# Side-chain replacements in a minibinder for a stress-response A/B barrel protein

The target was a stress-response A/B barrel domain-containing protein from Actinomycetes.

Target sequence: MIRHIAVIKLKPGCTPEQEQTFIDMVEDLVHHVDEIVSMSVGRSIGLDGSPTGAVALAADFANLADLNTYLTHPRHLAVSAYVAEIKETAMGADFEIERLEQA

Starting minibinder: SEEEEIKERAKELGLDVADLKSMKELMEKIKELIKNKKFKSAEEAMVIFELFMIQLAKPGFSAGVSPKETYELSKEIFDVADELQ

The two are predicted to dock like this:
Amino acid sequence: MIRHIAVIKLKPGCTPEQEQTFIDMVEDLVHHVDEIVSMSVGRSIGLDGSPTGAVALAADFANLADLNTYLTHPRHLAVSAYVAEIKETAMGADFEIERLEQA
Amino acid sequence: SEEEEIKERAKELGLDVADLKSMKELMEKIKELIKNKKFKSAEEAMVIFELFMIQLAKPGFSAGVSPKETYELSKEIFDVADELQ
Repeated sequence: MIRHIAVIKLKPGCTPEQEQTFIDMVEDLVHHVDEIVSMSVGRSIGLDGSPTGAVALAADFANLADLNTYLTHPRHLAVSAYVAEIKETAMGADFEIERLEQA
Repeated sequence: SEEEEIKERAKELGLDVADLKSMKELMEKIKELIKNKKFKSAEEAMVIFELFMIQLAKPGFSAGVSPKETYELSKEIFDVADELQ
């Protein structure tokens, strides 16, 4: 199992509407990208040195091939094109987790 | 190249990007294709989506277009593709 995380810091001028639109776009991916095992997305709370004015997401995929299918999926590309206009910076990581060996 | 193949396929659908001066004109043409039900397959709709993404990435061509409007048009193209699948 691969866990994909991202933190997207939004430009200072980003409106609450633009931020919510981005969150809604990410949530909608679950309905159209079968490779997503789970998805969580939300506004950063900004605790203890974490950024404010950012959106965070965590998504799980069965394997690296499924993650790559998600990253190149047309709907993901459309979300990426939108976020490119409102983001200041982004950081992410992908790492192996052990969840699905228990039948 | 993949870009040139996409442009050629789009011409076959009646959309020649060389005739267009802006993303706004491209979006108007795509909306016309949708309204007039000019897509015969999901593959044709996805060719137009790929062209749309290619042109959106070009500085100058995409100037002055709302990111929300471009995403909403992407959703319209996806809806067409889903209906034709």

All structures were models, and effects on binding were predicted from them rather than measured.

## E76->K + F78->L

In binder helix 4, E76 had no stable target contact, while F78 lay against the target's P74, R75 and A78. Computed binding rose sharply, and the variant became the running best.

K76 made no contact either. L78 kept P74 and R75 and added a backbone hydrogen bond to R75. Binder K75 and D79 formed salt bridges with target D28 and R75, respectively, and binder Y71 reached target Y82, although binder F49 lost target A78. The smaller leucine may have let the helix settle closer, but neither replacement was tested alone.

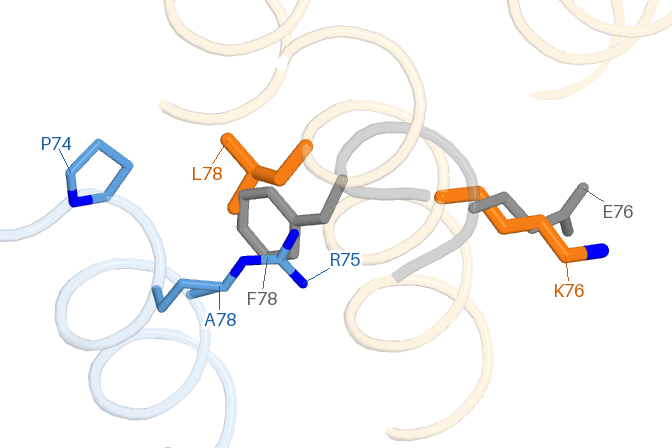
F78->L + E76->K near target P74, R75 and A78, with old side chains gray, new ones orange and target residues blue. Here and below, any dashes link polar atoms that lie close in one sampled model; the text goes by what most predictions agree on, which may be fewer bonds.

## K37->G + F52->H + T70->S

Binder K37 (a loop), F52 (helix 3) and T70 (helix 4) all lacked lasting target contacts. The calculation favored the variant, which became the running best. The new residues also stayed off the target, so contacts did not explain the gain.

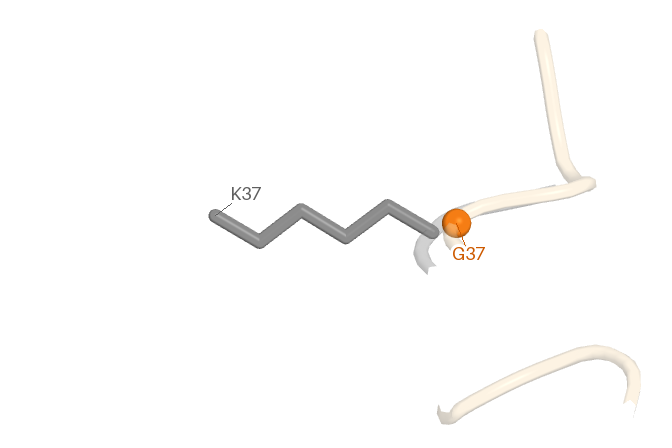
K37->G, with no target residue close enough to draw.

## Y71->Q + D79->E

In binder helix 4, Y71 rested on target M25, A78 and V79, and D79 paired with target R75. Computed binding fell steeply, and the binder could not be placed reliably. Because glutamate kept the negative charge, losing the aromatic ring from a nonpolar patch was the likelier cause.

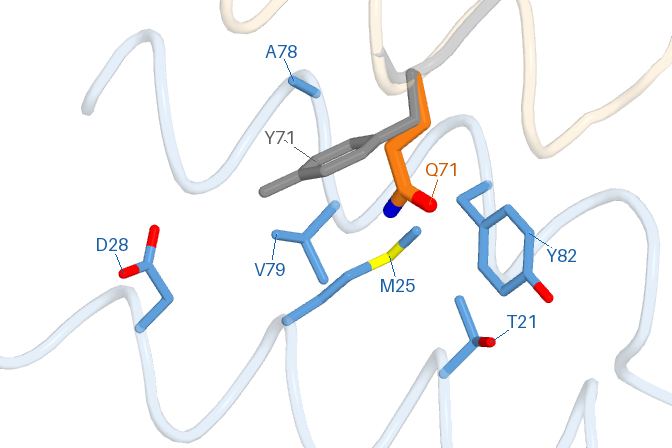
Y71->Q, overlaid on the earlier pose, with target T21, M25, D28, A78, V79 and Y82.

## P67->W + Y71->V + D82->V

Along binder helix 4, P67 touched target Y82 and E85, Y71 covered the patch around target M25, and D82 bridged to target R75. These replacements were expected to hurt badly, and no dependable complex emerged. Tryptophan may have crowded the proline's site, while the valines offered neither tyrosine's reach nor aspartate's charge.

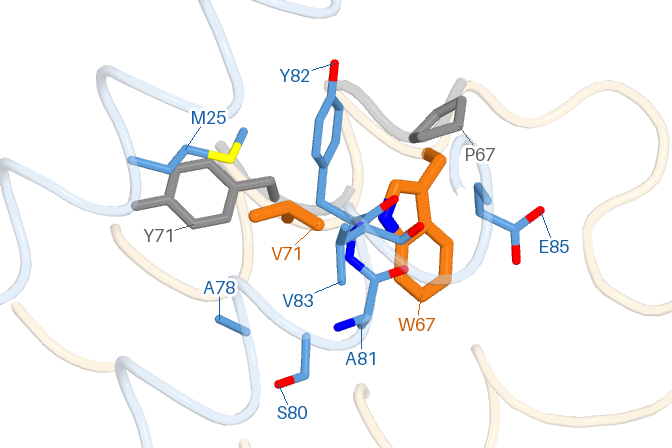
P67->W + Y71->V, overlaid on the earlier pose, with target M25, A78, S80, A81, Y82, V83 and E85.

## K75->M + D82->E

Binder K75 and D82 formed salt bridges with target D28 and R75, respectively. Computed binding was essentially unchanged, and the running best stayed. M75 leaned against target R75, and E82 preserved the bridge to it. New packing may have offset the lost D28 pairing.

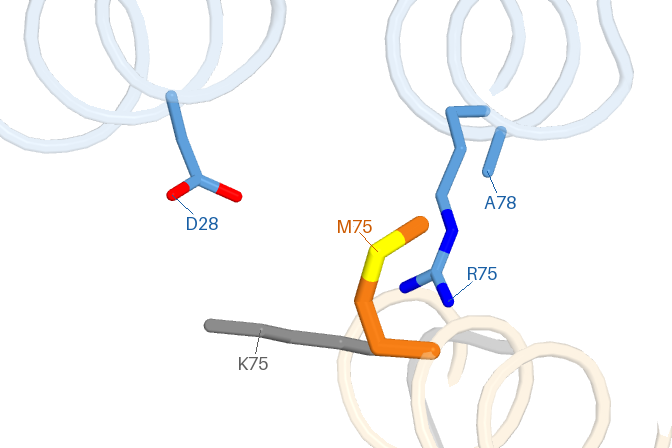
K75->M with target D28, R75 and A78.

## M46->L + D79->Y

M46, in binder helix 3, touched target P74, and binder D79 paired with target R75. The calculation strongly disfavored the variant. L46 had no persistent contact, and Y79 only grazed R75. Binder K75 also lost its bridge to target D28, and binder L78 its hydrogen bond to R75. A bulky, neutral ring in place of the acid plausibly unsettled this polar network.

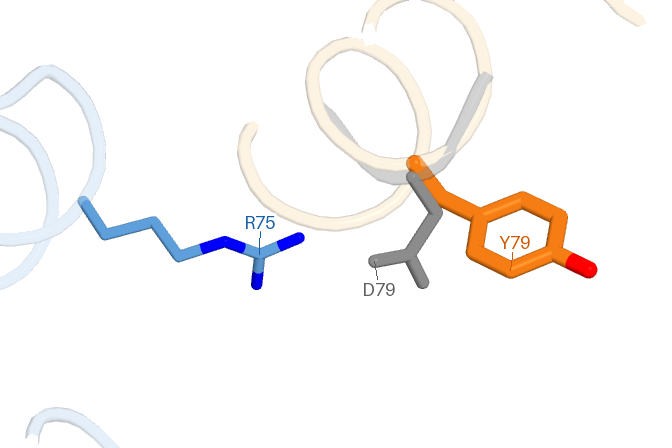
D79->Y with target R75.

## K75->M + L78->E + D79->H

Binder K75 paired with target D28, L78 lay against target P74 and R75, and D79 bridged to R75. Computed binding dropped far below the running best, with no trustworthy placement. Since M75 had been tolerated earlier, suspicion fell on putting a charge beside P74 and removing the acid at binder position 79.

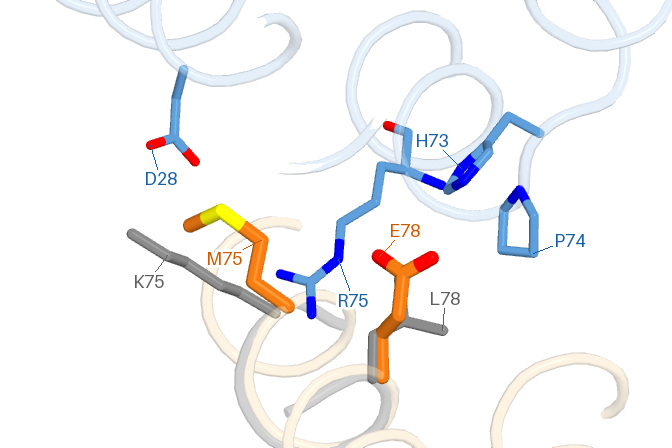
L78->E + K75->M, overlaid on the earlier pose, with target D28, H73, P74 and R75.

## P59->K + Y71->F + K76->E

Binder P59, in a loop, and K76 had no regular target contact, whereas Y71 sat on target M25, A78 and V79. The combination was expected to hurt greatly, and its binding position was uncertain. The tyrosine hydroxyl may have mattered, but so might the loop's proline or the return to the starting charge at position 76.

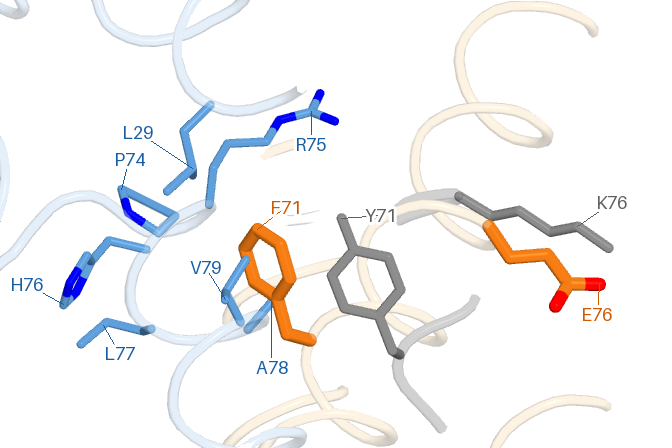
Y71->F + K76->E, overlaid on the earlier pose, with target L29, P74, R75, H76, L77, A78 and V79.

## V65->T + Q85->N

Neither the binder's loop residue V65 nor its terminal Q85 engaged the target consistently. The calculation was indifferent, and the pair was not kept. Both new residues remained outside the interface, which probably explained the neutral result.

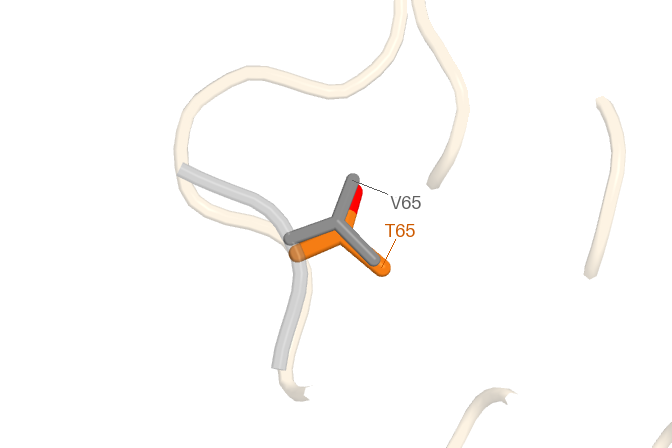
V65->T, with no target residue close enough to draw.

## F49->W + D82->A

F49, in binder helix 3, rested on target P74, and binder D82 paired with target R75. Computed binding went down. W49 kept P74 and extended to target L77, but A82 scarcely reached R75. The added packing apparently did not repay the lost salt bridge, though the larger ring could have carried its own cost.

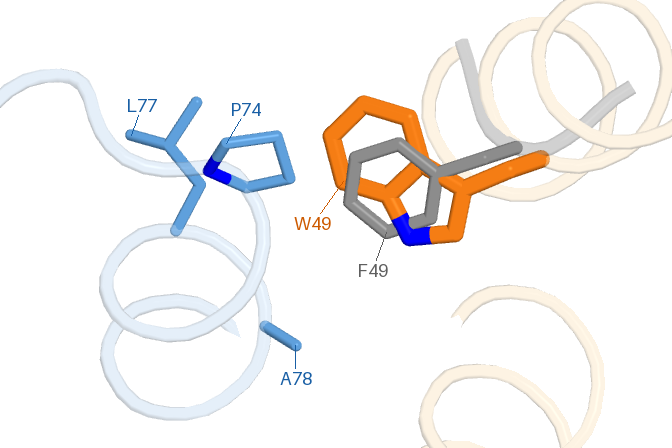
F49->W with target P74, L77 and A78.

## D79->Y + D82->Y

Both binder aspartates formed salt bridges with target R75. The variant was heavily disfavored by the calculation and had no reliable docked arrangement. Tyrosines could not balance the arginine's charge, and their bulk may have obstructed its approach.

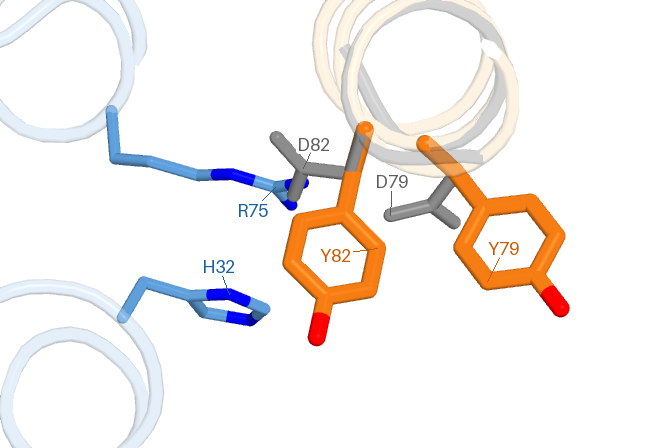
D82->Y + D79->Y, overlaid on the earlier pose, with target H32 and R75.

## M46->L + S66->P

Binder M46 touched target P74, while the loop residue S66 had no sustained contact. Computed binding held about level, leaving the running best in place.

L46 only brushed P74, and P66 stayed clear of the target. Binder F49 regained target A78 and binder K68 met target T21, while the bridge from binder K75 to target D28 disappeared. The tolerance of L46 here suggested that D79->Y had caused most of the loss when those replacements were combined.

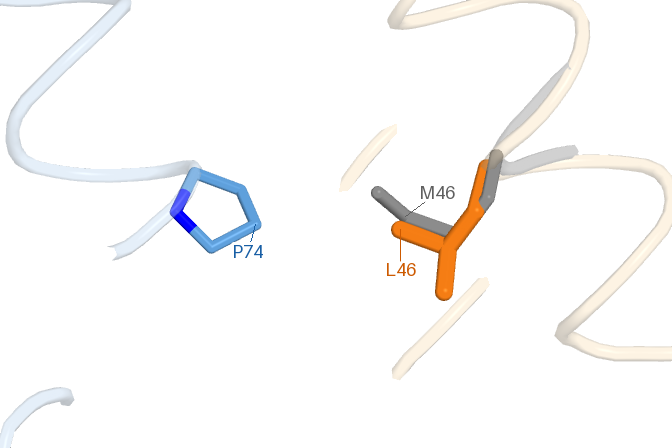
M46->L with target P74.

## F49->Y + Y71->Q

Binder F49 contacted target P74, and binder Y71 spanned target M25, A78 and V79. A large fall in computed binding followed, and the complex could not be modelled with confidence. Both replacements made nonpolar contacts more polar, and the recurrence of Q71 in a steep loss pointed toward that position.

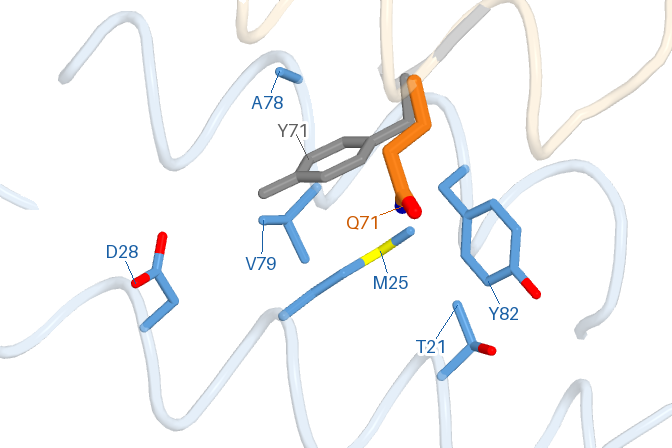
Y71->Q, overlaid on the earlier pose, with target T21, M25, D28, A78, V79 and Y82.

## M46->Q + Y71->W + S74->T

Binder M46 met target P74, Y71 occupied the patch around target M25, and S74, in helix 4, skimmed target A78. The set was expected to hurt severely, and the resulting placement was doubtful. Larger side chains at positions 71 and 74 may have held the helix away, while glutamine offered P74 a more polar partner.

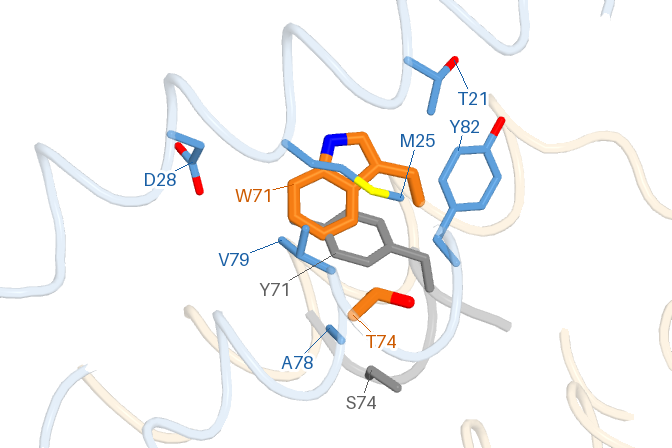
Y71->W + S74->T with target T21, M25, D28, A78, V79 and Y82.

## F49->I + Y71->F + L78->F

Binder F49 and L78 shared target P74, with L78 also contacting target R75, and Y71 lay on target M25, A78 and V79. The calculation disfavored the variant by a wide margin and found no convincing complex. All the new residues were hydrophobic, so shape or the missing hydroxyl probably mattered. Restoring F78 may also have undone part of the first gain.

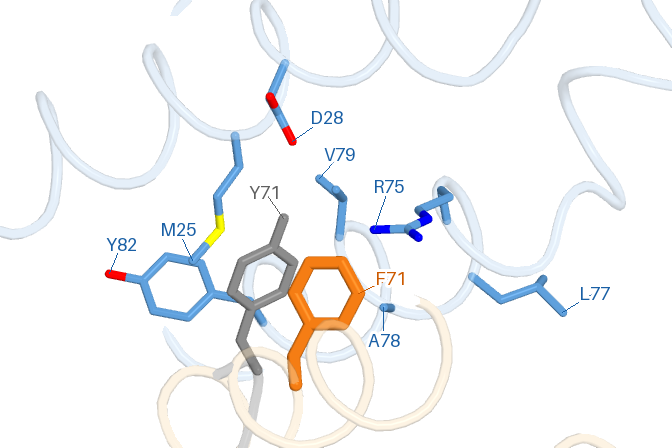
Y71->F, overlaid on the earlier pose, with target M25, D28, R75, L77, A78, V79 and Y82.

## F49->W + D79->W

Binder F49 lay against target P74, and binder D79 bridged to target R75. Computed binding went down sharply, without a credible binding position. W49 had been accommodated at the interface before, so exchanging the acid for a large ring seemed the more damaging step.

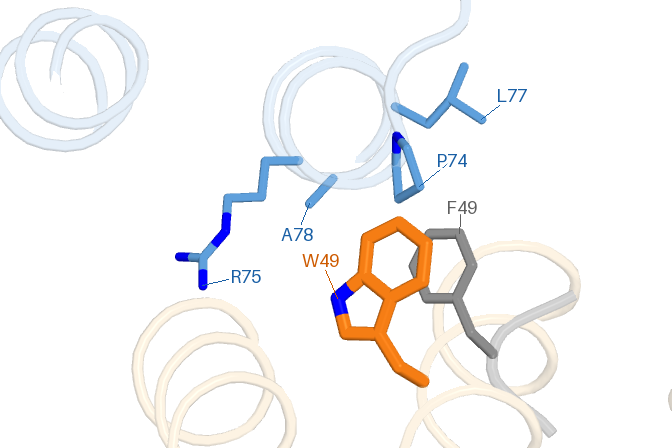
F49->W with target P74, R75, L77 and A78.

## Final design: K37->G + F52->H + T70->S + E76->K + F78->L

The second variant was the overall best. Its computed binding was far above that of the starting design, and its interface was predicted with confidence.

Final minibinder: SEEEEIKERAKELGLDVADLKSMKELMEKIKELIKNGKFKSAEEAMVIFELHMIQLAKPGFSAGVSPKESYELSKKILDVADELQ

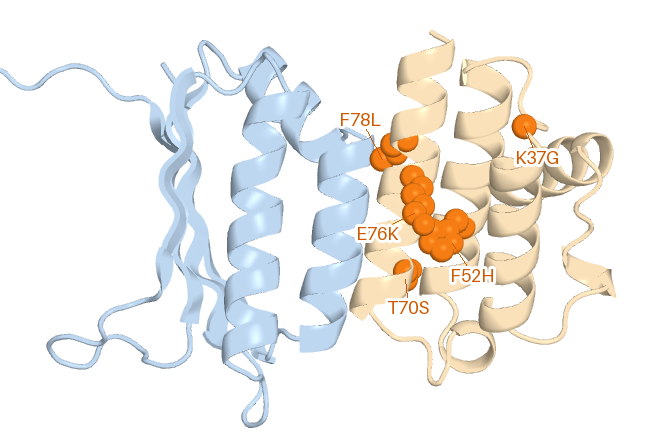
The whole final complex, with the target pale blue, the binder pale orange and side chains that differ from the start as orange spheres.

## What the predictions favored

Binder helix 4 carried most of the interface. The predictions favored tyrosine at binder position 71, over target M25, A78 and V79, and acids at binder positions 79 and 82, facing target R75. Every variant that replaced Y71 or D79 was strongly disfavored, even with similar side chains, although each carried other replacements too. Position 82 tolerated glutamate, whereas variants with a neutral residue there lost computed binding.

Around target P74, the favored arrangement was nonpolar, with binder L78, F49 and M46, and leucine was tolerated at 46 in one combination. Binder P67 lay against target Y82 and E85 but was replaced only once. The salt bridge from binder K75 to target D28 appeared dispensable.

The predictions argued against trading the acids beside target R75 for aromatic rings, altering binder Y71, or placing charged or polar groups against target P74.